Designing a minibinder for a DUF721 domain-containing protein

The target is a DUF721 domain-containing protein from a Betaproteobacteria bacterium, or possibly one domain of it.

Target sequence: MSLSLFEASLQNPQLARLQILARTSAQYLALVHPLIPPALRASTKAGPIAPVTRPAEAESGEQTEWCLIAANSASAGKLRQLLPTLLQHLQSAGHPVSTIRLTIEKAPPGRSGASF

Starting binder sequence: MSNEEIASRGAGLIEKAIQNRDRLEEYFAEIFEFARSLGPESSPERKAVIRQAAGIWREFDPEEAEIFEREARDFLAA

In silico complex, binder last:
């Protein structure tokens, strides 16, 4: 007698964790959104949150890295100048973010790039 | 394959896609292929995997979740 697939999915701890991390990342983007120049806002995406997993760092306090995704290298250059301000804003709101990692979205040629 | 295994494999593919959000298309296709392998479009297993993934993507970006769902329909109808 196995669980239904719906029940197995609800009880899966990895799925539950992923949902929480996705929600938290979207909240971080919403919090820093007013600090991002309007021209960049629609093309800036929230990425994953990675906890620091090294044992010594874990014992000294919870630290996270938040990934922010830029549409292209020009946007990334502008966002990179803002990262200290965005980080300070999140930290002053009490969030346990130690770094923001900036990446550039790489859309494959075969996918429609509807994010334009 | 048990329902617990399906949920775990689906979760693993979704996590890979999240860790590589800067190039989602490769990882969407892996989710679609897994869903196709579970049965026909009416299969509750296939539907559940697509629903799980879309639900998590909606937390990140509602527009990306809509793209995911459209592409899933197109892939699985072929």
């Amino acid at each position: 007698m196995s669980l239904s697939l719906f029940e197995a999915s609800l009880q899966n701890p990895q799925l539950a964790r992923l949902q929480i991390l996705a929600r938290t990342s979207a909240q971080y983007l919403a919090l820093v959104h007013p600090l991002i120049p309007p021209a960049l806002r629609a093309s800036t995406k929230a990425g994953p949150i990675a906890p620091v997993t090294r044992p010594a760092e874990a014992e000294s306090g919870e630290q996270t890295e938040w990934c922010l995704i830029a549409a292209n290298s020009a946007s990334a250059g502008k966002l990179r100048q803002l990262l200290p301000t965005l980080l300070q804003h999140l930290q002053s709101a009490g969030h346990p973010v130690s770094t923001i990692r900036l990446t550039i979205e790489k859309a494959p040629p075969g996918r429609s790039g509807a994010s334009f | 394959m048990s329902n617990e295994e399906i949920a775990s494999r689906g979760a693993g593919l979704i996590e890979k896609a999240i860790q590589n959000r800067d190039r989602l298309e490769e990882y969407f296709a892996e989710i679609f292929e897994f869903a196709r392998s579970l049965g026909p479009e009416s299969s509750p297993e296939r539907k559940a995997v697509i629903r799980q993934a879309a639900g998590i993507w909606r937390e990140f970006d509602p527009e990306e979740a809509e793209i995911f769902e459209r592409e899933a329909r197109d892939f699985l109808a072929a």

All structures and outcomes here come from computed predictions, and no affinity has been measured.

What happens when the starting binder, our first reference, receives G12T in helix 1 and E71P in helix 4?

Result: The pair is predicted to destabilize the complex severely, leaving no reliable pose. Binder G12 only grazes target Q14, and binder E71 only grazes target R111, so lost contacts explain little. Proline may disrupt the helix, or threonine may need room that glycine does not.

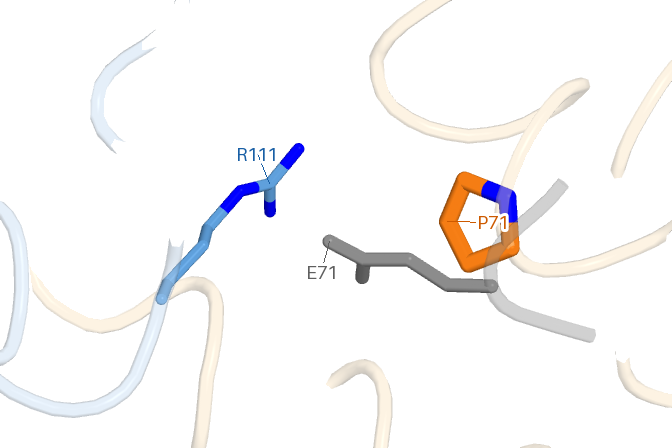
E71P near target R111, overlaid on the earlier pose, with the old side chain gray, the new one orange and target residues blue. Here and below, any dashes link polar atoms that lie close in one sampled model; the description keeps to bonds found in a majority of the models.

How does the binder respond to R21A in the loop after helix 1, with E64D in helix 4?

Result: This mutant is expected to be a much weaker binder, and its placement is uncertain. In the reference, binder R21 hydrogen-bonds to the backbone of target A46 and rests against target I69, while binder E64 hardly reaches target K45 and R111. Alanine has no side-chain hydrogen-bond donor, making R21A the likelier cause.

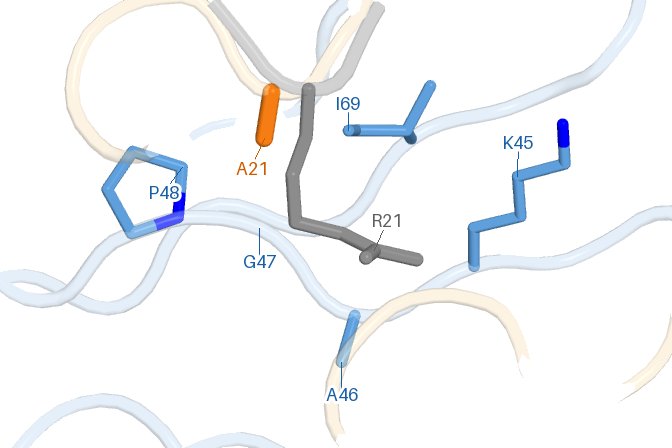
R21A with target K45, A46, G47, P48 and I69.

What about A11V in helix 1, combined with P44A and E59D in helix 3?

Result: These substitutions are predicted to diminish binding sharply, and no dependable pose emerges. Binder A11 sits against target Q14 and L15, where a branched valine may crowd the fit. Binder E59 lies along target A22 and R23 and forms a salt bridge with that arginine, which the shorter aspartate may struggle to reach. Binder P44 has no consistent contact to lose.

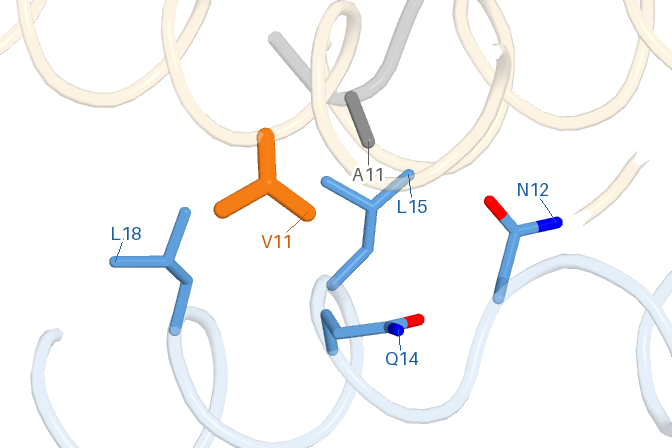
A11V with target N12, Q14, L15 and L18.

What follows from the loop substitutions D22G and E41R, together with Q52N in helix 3?

Result: The combination is predicted to stabilize the complex and becomes the reference. Binder G22 keeps the backbone-to-backbone hydrogen bond with target K106. Binder N52, like the longer glutamine, hydrogen-bonds to target S9 and touches target L15, and position 41 makes no lasting contact either way. These unchanged contacts do not explain the gain, though glycine might ease the loop's geometry.

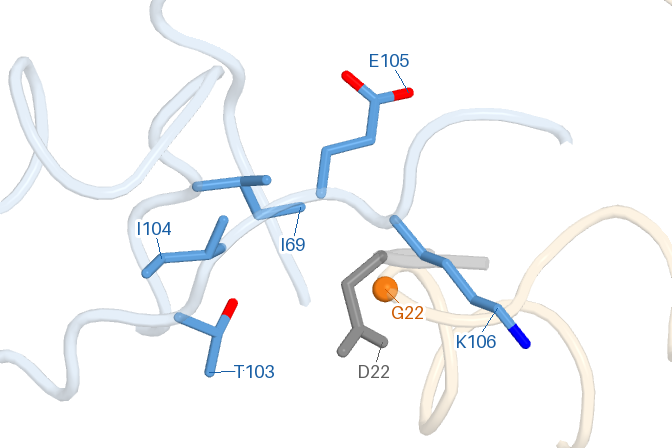
D22G with target I69, T103, I104, E105 and K106.

How does this reference take R21D in the loop and E64L in helix 4?

Result: A far weaker binder is expected. Binder D21 loses arginine's hydrogen bond to target A46 and its contact with target I69, and merely brushes target K106. Aspartate is short and cannot ordinarily donate to a backbone carbonyl, which may explain the loss. Binder L64 gives up a faint contact with target K45. Binder F60 gains target P48, and binder D61 forms a salt bridge with target K45, but these do not compensate.

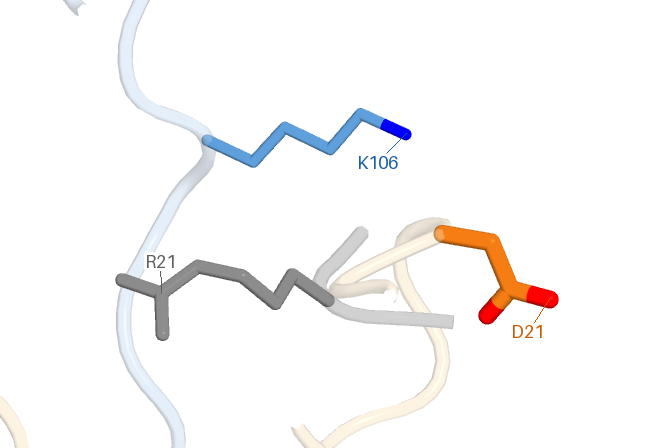
R21D near target K106, with the old binder overlaid on the new pose.

What is the effect of I18V in helix 1 and E69L in helix 4?

Result: The pair is predicted to boost binding, and both substitutions carry forward. Binder I18 touches target P48, whereas the smaller V18 meets target L18, still a nonpolar partner. Position 69 has no persistent target contact before or after. The gain has no clear explanation in the contacts, and it comes even though binder E15 loses its salt bridge with target R17.

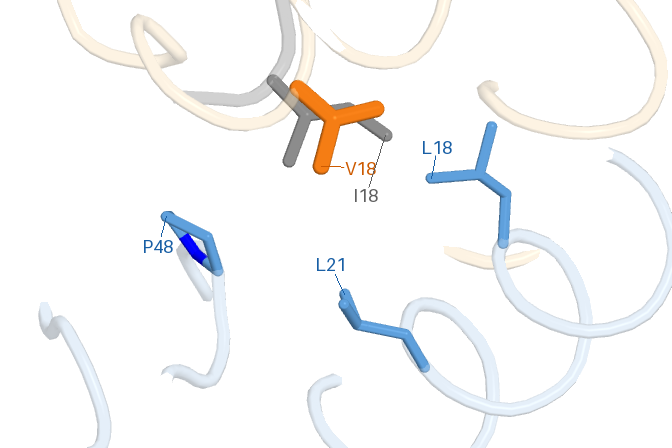
I18V with target L18, L21 and P48.

What comes of A7F in helix 1, with R21I and R23D in the following loop?

Result: The mutant is predicted to destabilize the complex greatly. Binder F7 extends from alanine's partner, target A8, to target L5, S9 and N12, and binder D23 turns a marginal contact with target K106 into a salt bridge. However, binder I21 keeps only target I69, losing G47 and the hydrogen bond to A46.

The pose also shifts. Binder helix 3 picks up contacts with target L5 and F6, while binder N3 and E4 let go of target L3. New contacts apparently need not make up for displaced ones.

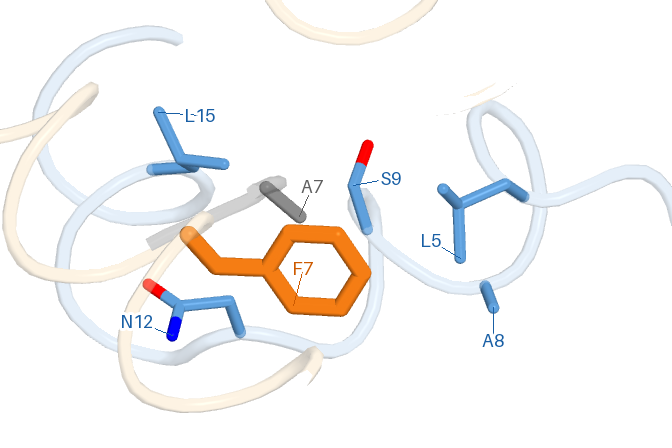
A7F with target L5, A8, S9, N12 and L15.

How do N3V in helix 1 and I56Y in helix 3 fare?

Result: They are predicted to diminish binding greatly, with no trustworthy pose. Binder N3 hydrogen-bonds to the backbone of target L3 and lies against target S4 and L5, and valine's side chain cannot make that bond. Binder I56 fits against target L18 and Q19, where tyrosine may be too bulky. Either change could be responsible.

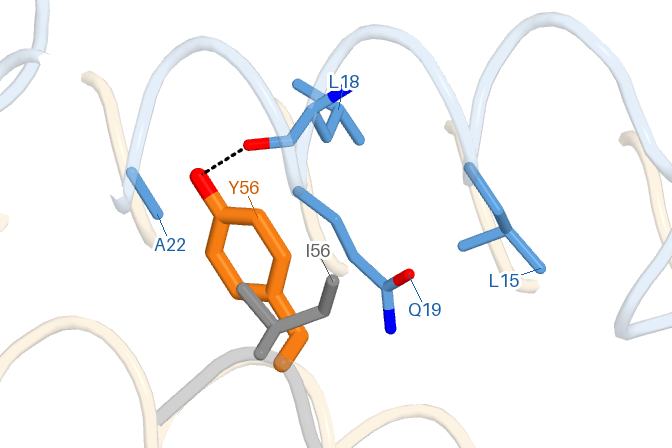
I56Y with target L15, L18, Q19 and A22.

What does S8N in helix 1 do alongside E45L in helix 3?

Result: This mutant is expected to be a much weaker binder. Binder N8 preserves serine's hydrogen bond to target N12, but binder L45 loses glutamate's contact with target L5, despite being more hydrophobic. Binder E4, V18 and F60 also lose target L3, L18 and A46, respectively, suggesting a looser fit across the interface.

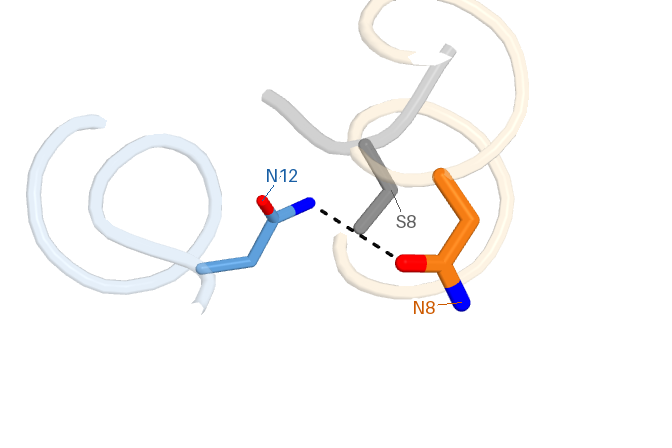
S8N with target N12.

And if the binder receives A7V in helix 1 and F60Y in helix 3?

Result: A stronger binder is expected, and it becomes the reference. Binder V7 keeps alanine's contact with target A8 and adds S9 and N12, plausibly filling space with little extra bulk. Binder Y60 retains the aromatic ring's contacts with target A22, S25 and A46, though not G47. Binder V18 trades target L18 for P48. Valine's added packing may help, but neither substitution is tested alone.

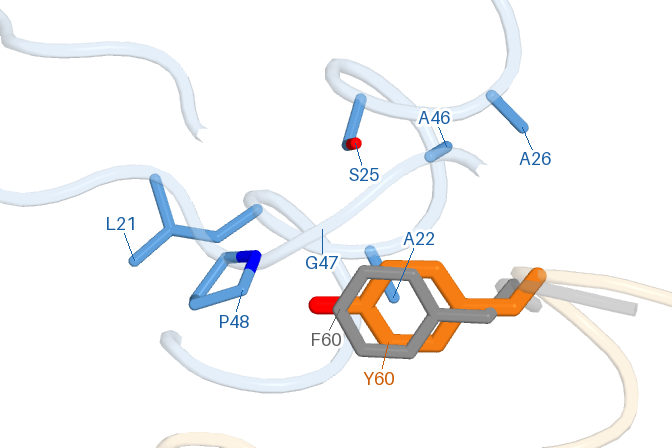
F60Y with target L21, A22, S25, A26, A46, G47 and P48.

What happens with E45R and Y60A, both in helix 3?

Result: A large destabilization of the complex is predicted, and no convincing pose remains. Alanine removes the ring that binder Y60 sets against target A22, S25 and A46, probably leaving a gap. E45R also reverses the charge of a binder residue that touches target L5.

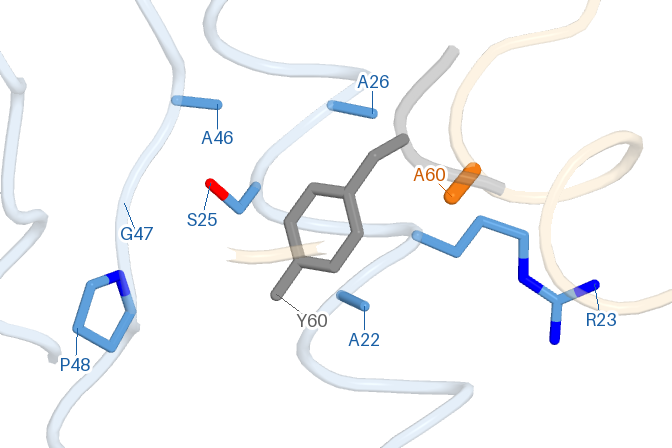
Y60A with target A22, R23, S25, A26, A46, G47 and P48.

How does N3Y in helix 1 work with E59Q in helix 3?

Result: Together they are predicted to diminish binding steeply, leaving the pose unresolved. Tyrosine is unlikely to reproduce the short hydrogen-bonding reach of binder N3 toward target L3. Glutamine has the length of binder E59 but lacks the charge for a salt bridge with target R23.

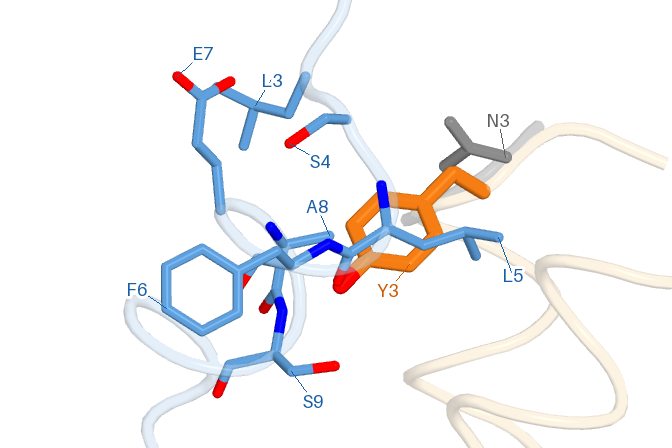
N3Y overlaid on the earlier pose, with target L3 through S9.

What about R23L in the loop and Y60R in helix 3?

Result: The mutant is expected to be a far weaker binder and cannot be placed reliably. In the reference, binder R23 lies against target K106 and hydrogen-bonds to the backbone of target A107, a bond leucine's side chain cannot make. At binder position 60, a flexible, charged arginine may be a poor substitute for a flat ring against target A22, S25 and A46.

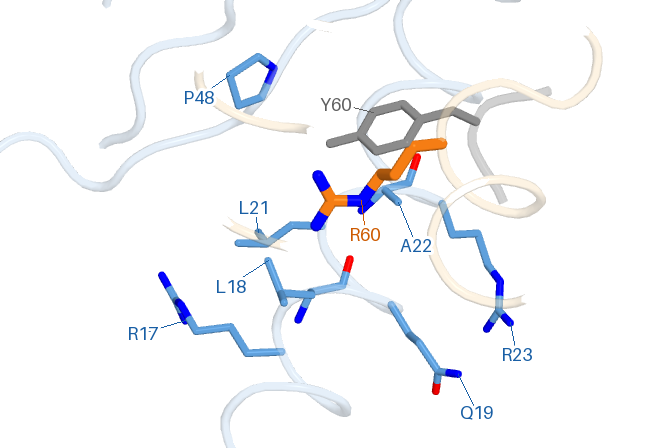
Y60R overlaid on the earlier pose, with target R17, L18, Q19, L21, A22, R23 and P48.

How does helix 3 respond to N52S and E59K?

Result: The pair is predicted to destabilize the complex heavily, and the pose is uncertain. Serine may be too short to hydrogen-bond to target S9 and touch target L15, as asparagine and glutamine both do. Lysine at binder position 59 would face target R23 with a like charge, potentially turning attraction into repulsion.

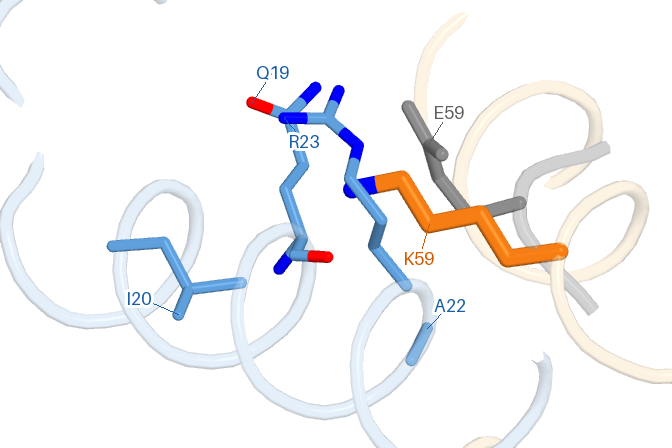
E59K overlaid on the earlier pose, with target Q19, I20, A22 and R23.

What follows from G22S in the loop and E59N in helix 3?

Result: Predicted binding diminishes greatly, with no settled pose. Binder position 22 bonds to target K106 through its backbone with either aspartate or glycine, so serine need not break that bond. Suspicion falls more on E59N, which removes both length and charge opposite target R23.

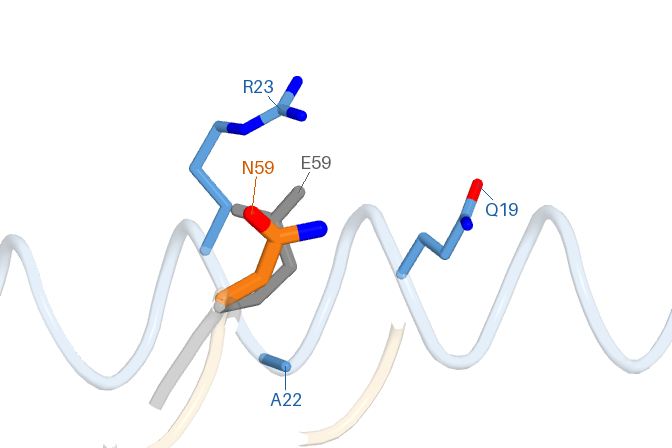
E59N overlaid on the earlier pose, with target Q19, A22 and R23.

What do R21W in the loop and E59L in helix 3 produce?

Result: They are expected to make a much weaker binder, in a shifted pose. Binder W21 touches target P48 and I69 but loses the hydrogen bond to A46. Binder L59 rests on target Q19, A22 and R23 without a salt bridge. The binder's G22 and R23 lose their hold on target K106, Y60 slides from target A46 toward G47 and P48, and D61 meets target K45. Nonpolar packing appears unable to replace the polar anchors.

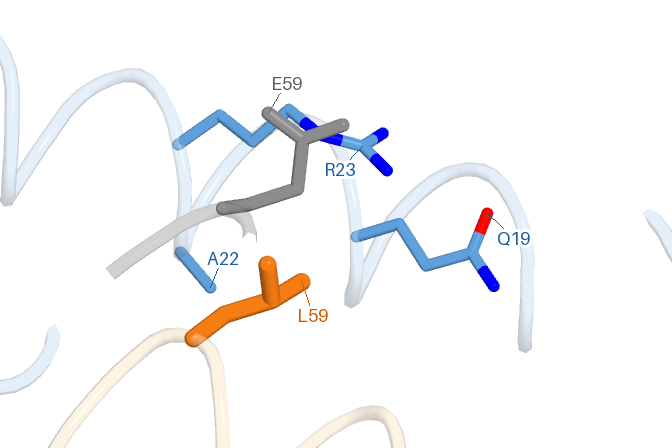
E59L with target Q19, A22 and R23.

How do E4V and V7I in helix 1 fare with Y60H in helix 3?

Result: This mutant is predicted to destabilize the complex severely, and no credible pose is found. Valine may not reach target L3 as binder E4 does, and isoleucine may overfill the space V7 occupies beside target A8, S9 and N12. Histidine offers target A22, S25 and A46 a smaller, more polar ring than tyrosine. Their separate effects are unknown.

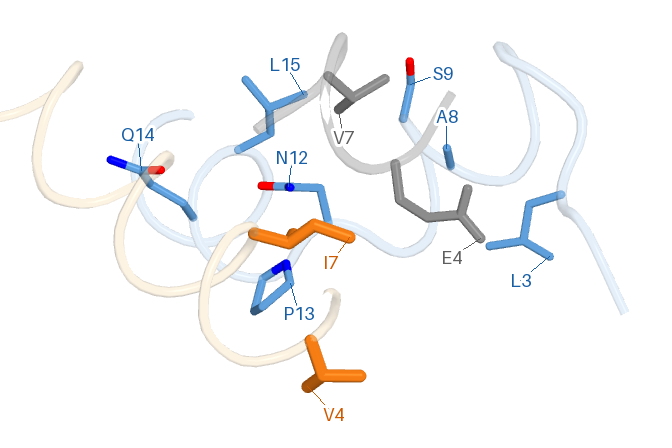
V7I and E4V overlaid on the earlier pose, with target L3, A8, S9, N12, P13, Q14 and L15.

The best design carries A7V, I18V, D22G, E41R, Q52N, F60Y and E69L. It has a confidently modelled interface and is expected to be a far stronger binder than the starting design.

Final binder sequence: MSNEEIVSRGAGLIEKAVQNRGRLEEYFAEIFEFARSLGPRSSPERKAVIRNAAGIWREYDPEEAEIFLREARDFLAA

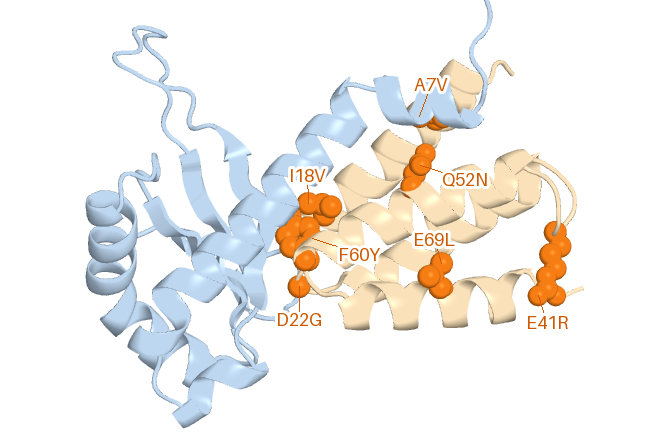
The final complex, with the target pale blue, the binder pale orange and side chains that differ from the start as orange spheres.

What does this target want from a binder? Because every mutant combines substitutions, the preferences are inferred. The predictions favor keeping binder N3 for the backbone of target L3, a long hydrogen-bond donor at R21 for the backbone of target A46, and a full-length acid at E59 for target R23. They also favor binder G22 and R23 beside target K106 and A107, and a side-chain amide at position 52 for target S9. Binder S8 and E15 add hydrogen bonds to target N12 and Q14.

For packing, the predictions favor modest side chains at binder V7, A11 and V18, isoleucine at 14 and 56 against target L18, and a tyrosine or phenylalanine ring at 60 against target A22, S25 and A46. Binder E45 and A48 cover target L5. The predictions discourage adding bulk at 11 or 56, going beyond valine at 7, giving up the six-membered ring at 60, or trading the polar anchors for hydrophobic side chains.